# Fitting an antibody to a plant U-box domain

How do you grip a surface where greasy side chains, charges and exposed backbone sit side by side? That is the problem posed by the U-box domain of U-box domain-containing protein 26 from Arabidopsis thaliana. The site is mostly loop and helix, and a binder must cover its nonpolar patches while finding partners for the polar groups it buries.

The target sequence: QIPYHFRCPISLDLMSDPVTISTGQTYDRTSIDSWIAMGNTTCPVTRVALSDFTLIPNHTLRRLIQEWCVANRSN

The starting antibody Fv: VH: QVQLVQSGAEVKKPGASVKVSCKASGYNSNLGDINWVRQAPGQGLEWMGWITFEVGNTNYAQKVQGRVTMTADTSTSTAYMDLRSLRSDDTAVYYCARTDGPPPYPVMSVWGQGTTVTVSS VL: DIVMTQTPLSLSVTPGQPASISCKSSQSLVLRGGYSDLYWYLQKPGQPPQLLIYKASNRFSGVPDRFSGSGSGTDFTLKISRVEAEDVGIYYCMQDLQNTATFGQGTKVEIK

The predicted pose of the binder on its target:
């Protein structure tokens, strides 16, 4: 059972490369890259216009997800 | 698979308010936005606005701006549309709809069953 | 608001024959990535609308391949290669550019 906050809001799957965008929302890199590549200019969750397309790695979330995966791999 | 189930039919008098609910069920029911679309008898589809579940951001069609409030309750996966100061021309079937699917994202791919609102004196 | 204009508003088709519906927008619907932000819906009698085509040319899951969308910018076309009895209903184009949505007036398709 994957924790809600470890799921990408776009793909709904466990994030493998969580990145944060200008609105403070975090997505899996491949999902938000695809969203932007289609020409969308808004944050998927908030619908707020993006001031830029910089993706900032969320290292803390990545580590928490990895720790969760190790703790639950026998499941 | 996401399903949208709406509240039952309403009969109202001019000047009253109506609140229609739209409960999302399924794996990802609290993500993305809910759109509200209405259809007067014998008429086409008219978009009313959307609300984002997570943060409650809204955008309303100009025609209903000032009379509509859209809200969401993430704990129950339910969106609400509250239309005030009802007039006879607000008589319509009210639908909720959301996007469910992979890129390039099929907008309003899932629709509720509709809620009939009748406004008569 | 972006105005969506459909033609024709009504269409009677012999079963098995093709049908074509035009949708024109008052301004370009092209997204930066090259997609056009144009959608087609069918509303069968007594039912909610159902999505047929998204981003101008992509068929939604479960939609038969006799339905196709084309066009870019401001001019779009929905084609049904062979109309069947189950295709009866009202077809709507829709755009959702700039966080708002508008529908065309609808095209009623009937079997004659």
């Amino acid at each position: 059972q994957i924790p809600y906050h470890f799921r990408c809001p776009i793909s709904l799957d466990l994030m493998s490369d969580p990145v944060t965008i200008s609105t403070g929302q975090t997505y899996d890199r491949t999902s938000i890259d695809s969203w932007i590549a289609m020409g969308n200019t808004t944050c998927p969750v908030t619908r707020v216009a993006l001031s830029d397309f910089t993706l900032i790695p969320n290292h803390t979330l990545r580590r928490l997800i990895q720790e969760w995966c190790v703790a639950n791999r026998s499941n | 698979q996401v399903q949208l189930v709406q509240s039952g039919a309403e009969v109202k008098k001019p000047g009253a308010s109506v609140k229609v609910s739209c409960k999302a069920s399924g794996y990802n029911s609290n993500l993305g936005d809910i759109n509200w679309v209405r259809q007067a008898p014998g008429q086409g589809l008219e978009w009313m606005g959307w609300i984002t579940f997570e943060v409650g951001n809204t955008n309303y069609a100009q025609k209903v701006q000032g009379r509509v409030t859209m809200t969401a309750d993430t704990s129950t996966s339910t969106a609400y549309m509250d239309l005030r100061s009802l007039r006879s021309d607000d008589t319509a079937v009210y639908y909720c709809a959301r996007t469910d699917g992979p890129p390039p994202y099929p907008v309003m791919s899932v629709w509720g069953q509709g809620t009939t609102v009748t406004v008569s004196s | 608001d972006i105005v969506m204009t459909q033609t024709p508003l009504s269409l009677s088709v012999t079963p098995g024959q093709p049908a074509s519906i035009s949708c024109k927008s008052s301004q370009s619907l092209v997204l930066r990535g090259g997609y056009s932000d144009l959608y087609w819906y069918l509303q069968k009698p007594g039912q909610p609308p159902q999505l047929l085509i998204y981003k101008a040319s992509n068929r939604f899951s479960g939609v038969p391949d006799r339905f196709s969308g084309s066009g870019s910018g401001t001019d779009f076309t929905l084609k049904i290669s062979r109309v069947e009895a189950e295709d009866v209903g009202i077809y709507y184009c829709m755009q959702d550019l700039q966080n708002t949505a508008t529908f065309g007036q609808g095209t009623k398709v009937e079997i004659k």

The prefixes H: and L: mark the antibody's heavy and light chains, and unprefixed residues belong to the target. Numbering is sequential along each chain and follows no antibody scheme. Each variant is compared with the reference, the best design so far. All structures and binding effects here are computed, not measured.

## 1. H:Leu31 and H:Tyr105

Would a variant with aspartate in place of H:Leu31 and valine in place of H:Tyr105 be a stronger or a weaker binding candidate? Weaker, the prediction says.

In the starting design, the leucine rests against Tyr4, Pro9 and Leu12, while the tyrosine covers Ile10, Trp35 and Met38. The variant cannot be placed reliably. Putting a charge beside one nonpolar patch while shrinking the cover on another is a plausible cause.

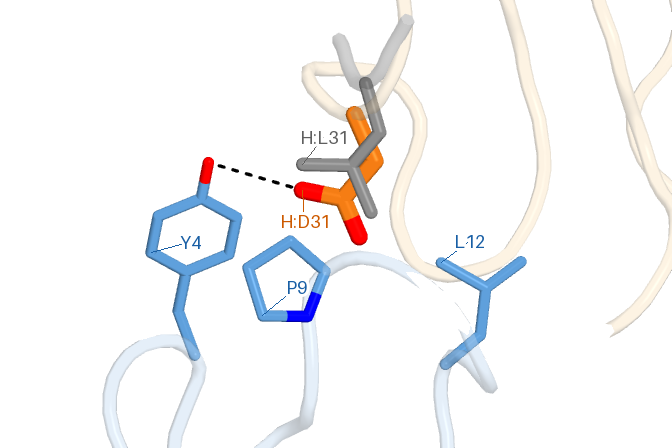
Aspartate (orange) in place of H:Leu31 (gray), with the target's Tyr4, Pro9 and Leu12 in blue. The close-ups each come from a single predicted structure, whose polar contacts are dashed; the text counts only contacts that most of the models share.

## 2. H:Leu31, H:Pro104 and L:Leu31

If built, would a variant with isoleucine in place of both H:Leu31 and L:Leu31, and tyrosine in place of H:Pro104, beat the reference? Most likely yes, as modelled, and it becomes the new reference.

H:Ile31 keeps only the Leu12 contact, L:Ile31 settles against Gly39, and H:Tyr104 gives up the proline's contact with Met38. The antibody also shifts, bringing H:Pro102 onto Ile10 and Ser11 as H:Tyr105 leaves Ile10. The gain may come from this repositioning, but no single mutation can claim it.

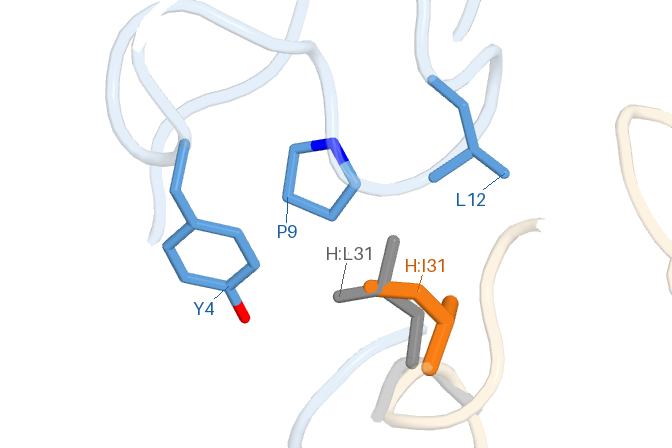
Isoleucine in place of H:Leu31, beside Tyr4, Pro9 and Leu12.

## 3. H:Trp50, H:Val55 and H:Gly101

Is leucine in place of H:Trp50, with phenylalanine in place of H:Val55 and methionine in place of H:Gly101, an upgrade? No, it is a predicted downgrade.

The phenylalanine adds Gln25 and Val45 to the valine's Thr46 contact, and the methionine reaches Leu12. However, the leucine only grazes Arg47, which the tryptophan lies against, and H:Glu54 loses its packing with Tyr4. New contacts do not guarantee a better interface.

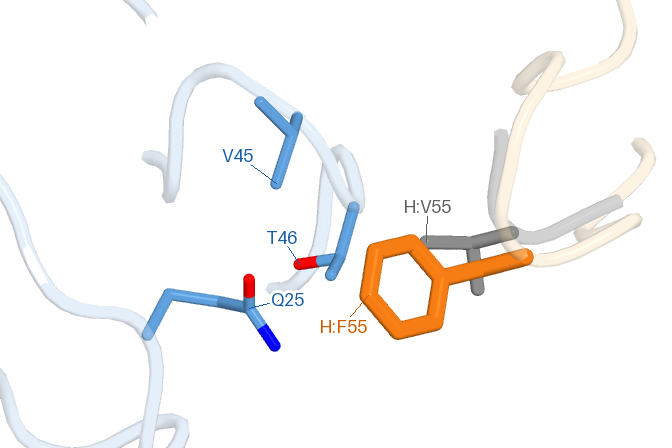
Phenylalanine in place of H:Val55, beside Gln25, Val45 and Thr46.

## 4. H:Tyr27, H:Asn28 and H:Thr52

Is binding preserved, improved or reduced with phenylalanine in place of H:Tyr27, glycine in place of H:Asn28 and serine in place of H:Thr52? Sharply reduced, in the prediction.

In the reference, the tyrosine hydrogen-bonds to Arg7, the asparagine touches Leu12, and the threonine sits against Thr46 and Arg47. Every mutation trims a contacting side chain, which may be why no dependable binding position emerges.

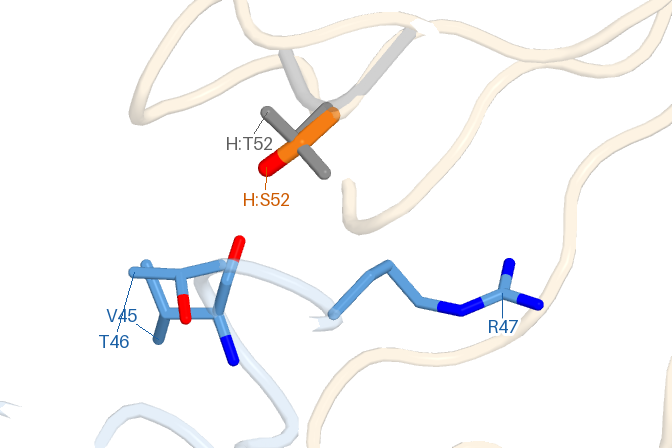
Serine in place of H:Thr52, overlaid on the reference pose near Val45, Thr46 and Arg47.

## 5. H:Ile31, H:Glu54 and L:Arg32

Would leucine in place of H:Ile31, valine in place of H:Glu54 and serine in place of L:Arg32 make a stronger or a weaker candidate? Weaker, the modelling suggests.

The isoleucine touches Leu12, the glutamate hydrogen-bonds to Tyr4, and the arginine bonds to the Ile36 backbone while lying along Gly39, Thr41 and Phe53. The variant's placement is uncertain, but a valine side chain cannot hydrogen-bond, and serine probably lacks the arginine's reach.

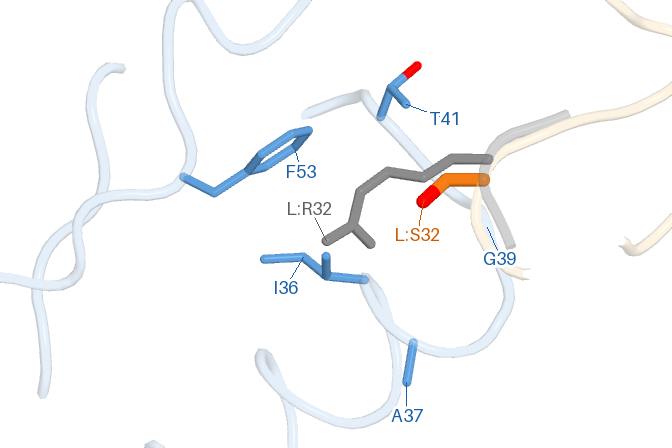
Serine in place of L:Arg32, with Ile36, Gly39, Thr41 and Phe53.

## 6. H:Thr52, H:Glu54 and L:Tyr54

Would isoleucine in place of H:Thr52, tyrosine in place of H:Glu54 and arginine in place of L:Tyr54 beat the reference? Probably not; the variant is predicted to fall far short.

No trustworthy complex emerges. The larger side chains could crowd the threonine's spot at Thr46 and Arg47 or disrupt the glutamate's bond to Tyr4. The arginine also adds charge where a framework tyrosine brushes Met38.

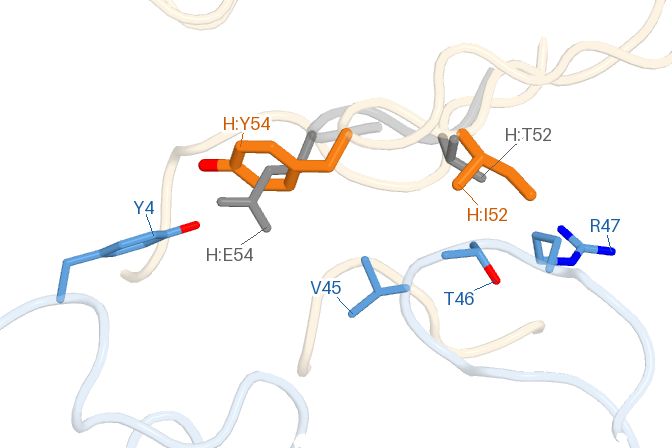
Isoleucine in place of H:Thr52 and tyrosine in place of H:Glu54, overlaid on the reference pose near Tyr4, Thr46 and Arg47.

## 7. H:Asn57, H:Pro103 and L:Asn99

Is glutamine in place of H:Asn57, with leucine in place of H:Pro103 and tyrosine in place of L:Asn99, an upgrade? No, it is a large computed downgrade.

H:Asn57 hydrogen-bonds to the Thr46 backbone, and L:Asn99 to both backbone and side chain of Arg47, while the proline just skims Ile10. The new contacts are unresolved, but hydrogen bonds need precise geometry, which longer side chains may spoil.

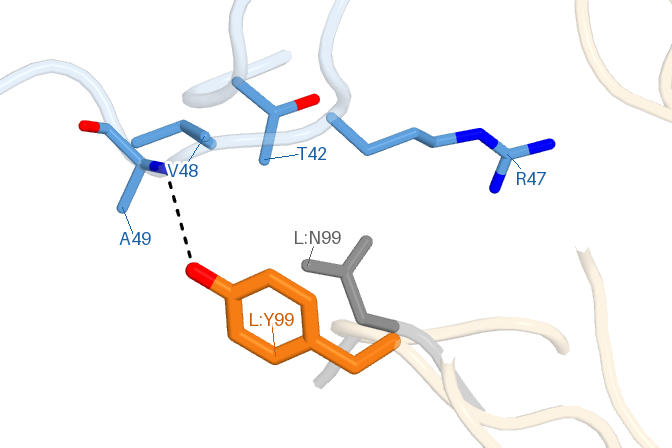
Tyrosine in place of L:Asn99, with Thr42, Arg47, Val48 and Ala49.

## 8. H:Thr52 and L:Ile31

Is binding preserved, improved or reduced with valine in place of H:Thr52 and leucine in place of L:Ile31? Greatly reduced, as modelled.

The threonine meets Thr46 and Arg47 and the isoleucine meets Gly39, whereas the variant finds no convincing fit. Leucine merely restores a starting residue, so suspicion falls on valine. It has threonine's shape without the hydroxyl, hinting that polarity matters here, although the contacts show no hydrogen bond from that hydroxyl to the target.

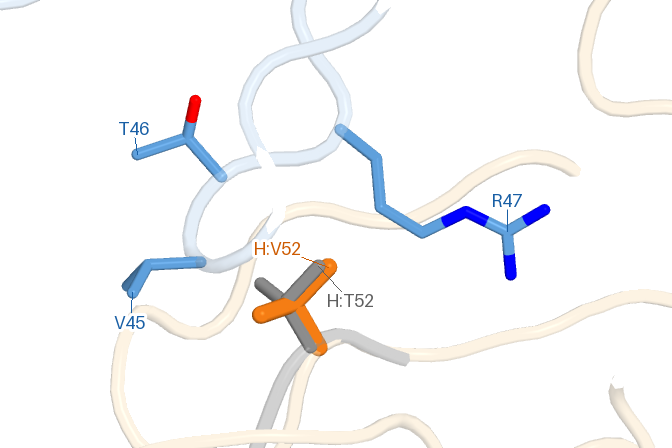
Valine in place of H:Thr52, beside Val45, Thr46 and Arg47.

## 9. H:Asn28, H:Ile31 and L:Ile31

Would phenylalanine in place of H:Asn28, with leucine in place of both H:Ile31 and L:Ile31, make a stronger or a weaker candidate? Neither; it is predicted to be about equivalent, so the reference stays.

The phenylalanine keeps Leu12 and adds Arg7, H:Leu31 trades Leu12 for Tyr4, and L:Leu31 loosens from Gly39. Gains and losses appear to cancel. Since both leucines are tolerated here, the other mutations look more responsible in variants 5 and 8.

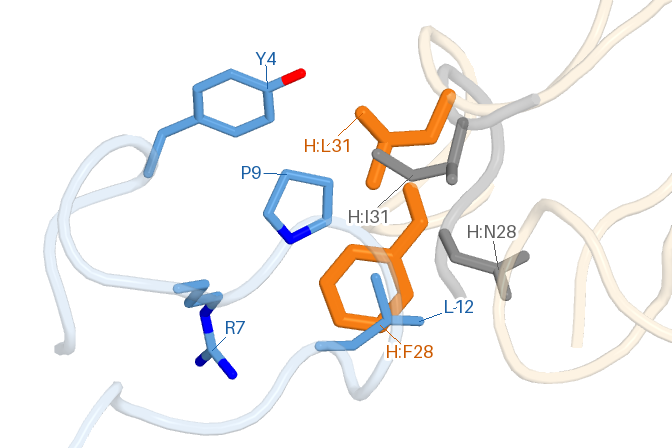
Leucine in place of H:Ile31 and phenylalanine in place of H:Asn28, with Tyr4, Arg7, Pro9 and Leu12.

## 10. H:Tyr27, H:Trp50 and H:Pro106

Would tryptophan in place of H:Tyr27, leucine in place of H:Trp50 and tyrosine in place of H:Pro106 beat the reference? Most likely yes, by prediction, and all three are carried forward.

The proline has no lasting contact, but H:Tyr106 nestles against Trp35, Pro44 and Arg47 and hydrogen-bonds to Thr42 and the backbone of Cys43 and Pro44. A ring tipped with a hydroxyl suits this mixed surface and probably helps, though it is not tested alone. H:Trp27 exchanges the Arg7 hydrogen bond for packing, and H:Leu50 maintains contact with Arg47.

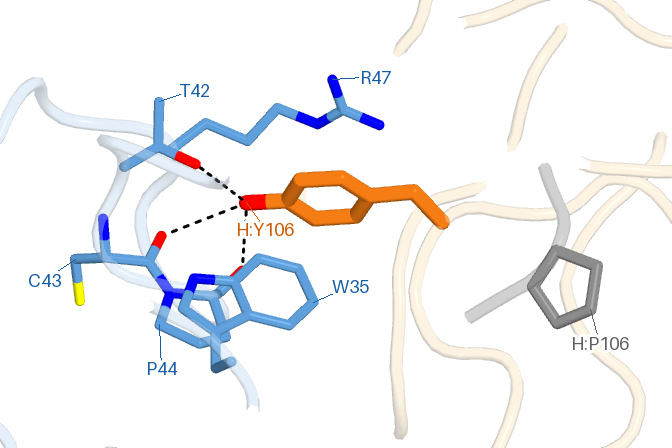
Tyrosine in place of H:Pro106, with the old binder overlaid on the new pose near Trp35, Thr42, Cys43, Pro44 and Arg47.

## 11. H:Leu50 and H:Tyr106

Is glutamine in place of H:Leu50, with glutamate in place of H:Tyr106, an upgrade? No, the prediction is a steep downgrade.

Both outgoing residues lean on Arg47, and the variant has no reliable bound arrangement. Glutamate might look like a natural partner for arginine, but H:Asp33 supplies a salt bridge from the start. Losing nonpolar cover, including that on Trp35 and Pro44, probably outweighs any added attraction.

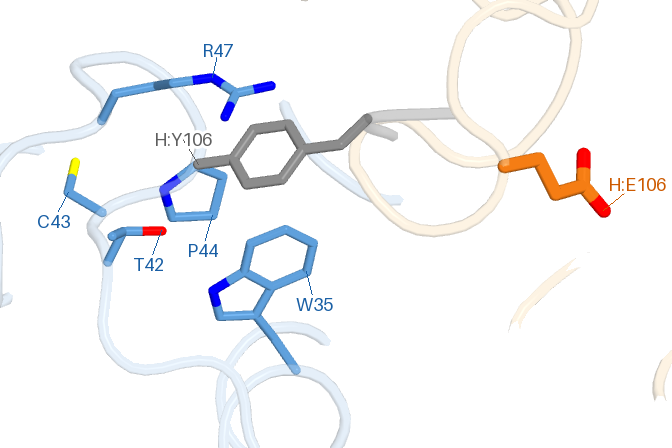
Glutamate in place of H:Tyr106, overlaid on the reference pose near Trp35, Pro44 and Arg47.

## 12. H:Trp27 and H:Pro102

Is binding preserved, improved or reduced with phenylalanine in place of H:Trp27 and serine in place of H:Pro102? Reduced, according to the computation.

The tryptophan touches Arg7 and Leu12, and the proline Ser11 and Leu12, but neither replacement holds a contact. H:Ile31 also moves off Leu12, onto Pro9, Ile10 and Val45. Uncovering that hydrophobic leucine may explain the loss.

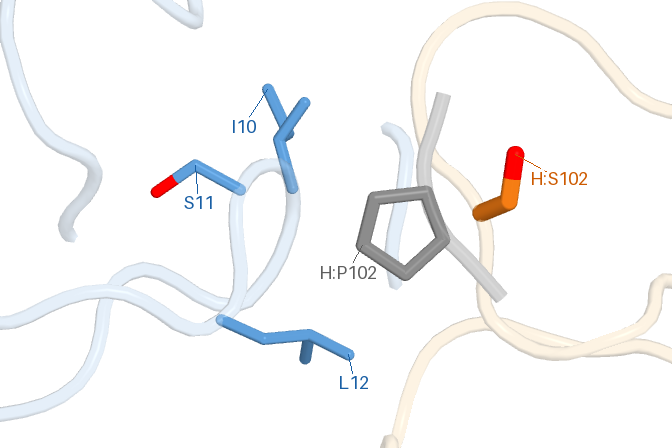
Serine in place of H:Pro102, with Ile10, Ser11 and Leu12.

## 13. L:Arg32, L:Tyr35 and L:Lys55

Would histidine in place of L:Arg32, tryptophan in place of L:Tyr35 and tyrosine in place of L:Lys55 make a stronger or a weaker candidate? Much weaker, the prediction suggests.

These residues meet the end of a target helix: the arginine bonds to the Ile36 backbone, the tyrosine rests on Met38, and the lysine brushes Asn40. Three bulky replacement rings may fit poorly there, although the modelled complex is too uncertain to tell.

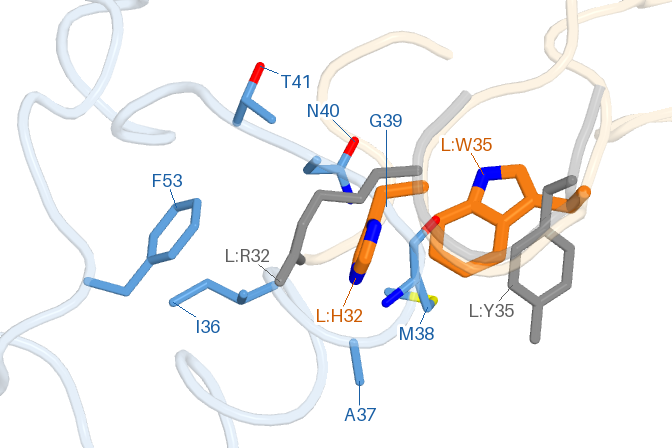
Histidine in place of L:Arg32 and tryptophan in place of L:Tyr35, overlaid on the reference pose near Ile36, Met38, Gly39 and Asn40.

## 14. H:Tyr106 and L:Asn99

If built, would a variant with glycine in place of H:Tyr106 and tyrosine in place of L:Asn99 beat the reference? Probably not; it is expected to trail by a wide margin.

Glycine removes the ring lying against Trp35, Pro44 and Arg47, while the other mutation removes the amide bonded to Arg47. No clear docking position remains, plausibly because two supports for the same target loop disappear together.

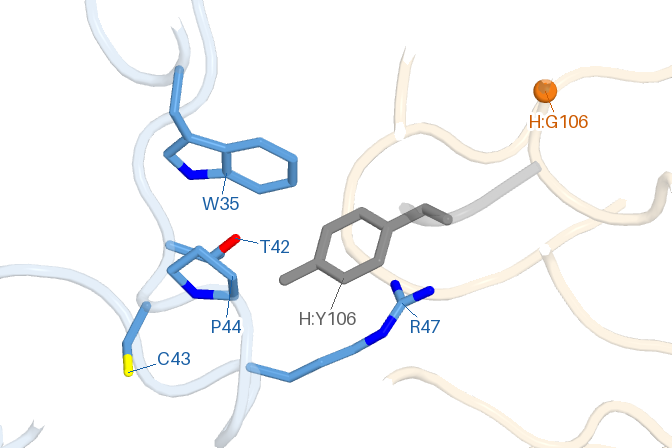
Glycine in place of H:Tyr106, overlaid on the reference pose near Trp35, Pro44 and Arg47.

## 15. H:Val55 and H:Gly101

Is phenylalanine in place of H:Val55, with methionine in place of H:Gly101, an upgrade? Yes, it is a predicted upgrade, and both join the reference.

The phenylalanine again extends from Thr46 to Gln25 and Val45. The methionine meets Pro44 and Val45, where glycine offers no stable contact. Variant 3 also carries this pair and H:Leu50, yet loses, with its methionine on Leu12. The two differ only in H:Trp27 and H:Tyr106, so the pair's value seems to depend on its surroundings.

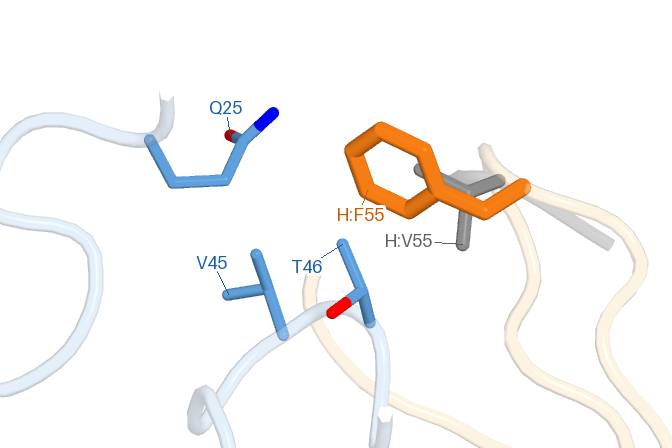
Phenylalanine in place of H:Val55, with Gln25, Val45 and Thr46.

## 16. H:Pro102 and H:Tyr105

Is binding preserved, improved or reduced with valine in place of H:Pro102 and threonine in place of H:Tyr105? Improved, as computed, and both mutations are kept.

By now the proline only skims Ile10, and the tyrosine Trp35 and Asn40. Neither replacement engages the target steadily. Elsewhere, H:Asn30 gains Tyr4 and Pro9, H:Ile31 moves from Tyr4 to Val45, and H:Trp27 leaves Arg7 and Leu12. Direct contacts do not explain the gain, though the heavy chain's third binding loop may settle differently.

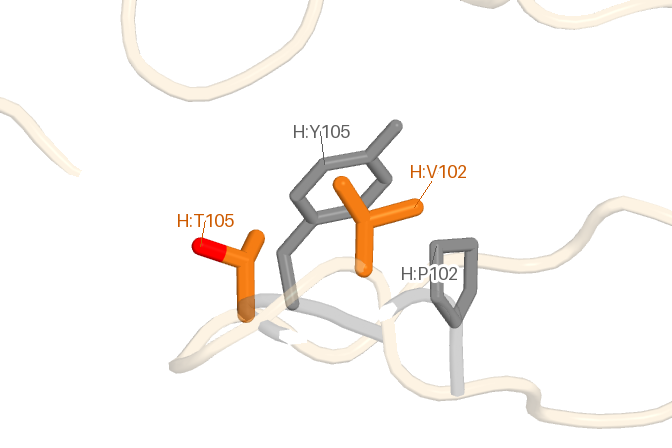
Threonine in place of H:Tyr105 and valine in place of H:Pro102, with the old binder overlaid on the new pose and no target residue close enough to draw.

## What this target wants

Variant 16 is the best design overall, predicted to be far better than the start, and its interface is modelled with confidence.

Its sequence: VH: QVQLVQSGAEVKKPGASVKVSCKASGWNSNIGDINWVRQAPGQGLEWMGLITFEFGNTNYAQKVQGRVTMTADTSTSTAYMDLRSLRSDDTAVYYCARTDMVPYTYVMSVWGQGTTVTVSS VL: DIVMTQTPLSLSVTPGQPASISCKSSQSLVIRGGYSDLYWYLQKPGQPPQLLIYKASNRFSGVPDRFSGSGSGTDFTLKISRVEAEDVGIYYCMQDLQNTATFGQGTKVEIK

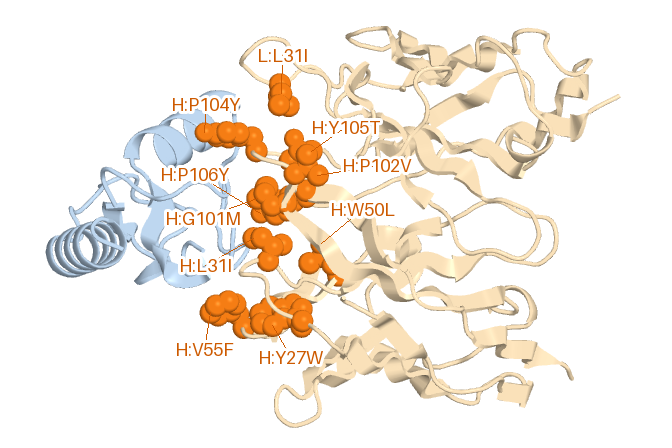
The final complex, with the target pale blue, the binder pale orange and side chains that differ from the start as orange spheres.

The predictions favor a firm hold on the loop from Thr42 to Arg47. Around Arg47, that means an acid at H:Asp33, packing from H:Leu50 and a hydrogen-bonding amide at L:Asn99. Small, polar H:Thr52 fits against Thr46 and Arg47, while the H:Asn57 amide bonds to the Thr46 backbone. Aromatic rings complete the hold, with H:Phe55 on Val45 and Thr46, and H:Tyr106 on Trp35, Pro44 and Arg47.

They also favor covering the neighboring nonpolar patch. In the final model, H:Met101 lies on Ile10, Leu12 and Trp35, and H:Pro103 on Ser11 and Leu12. H:Tyr104 now spans from Ile10 to Met38 and hydrogen-bonds to Ser31. At the edges, H:Asn30 meets Tyr4 and Pro9, and the long L:Arg32 follows the helix end.

The predictions disfavor variants that put acids in place of the packing residues at H:31 or H:106, or that replace H:Thr52, H:Tyr106, L:Arg32 or L:Asn99. All of these mutations come in combinations, so each individual warning is an inference.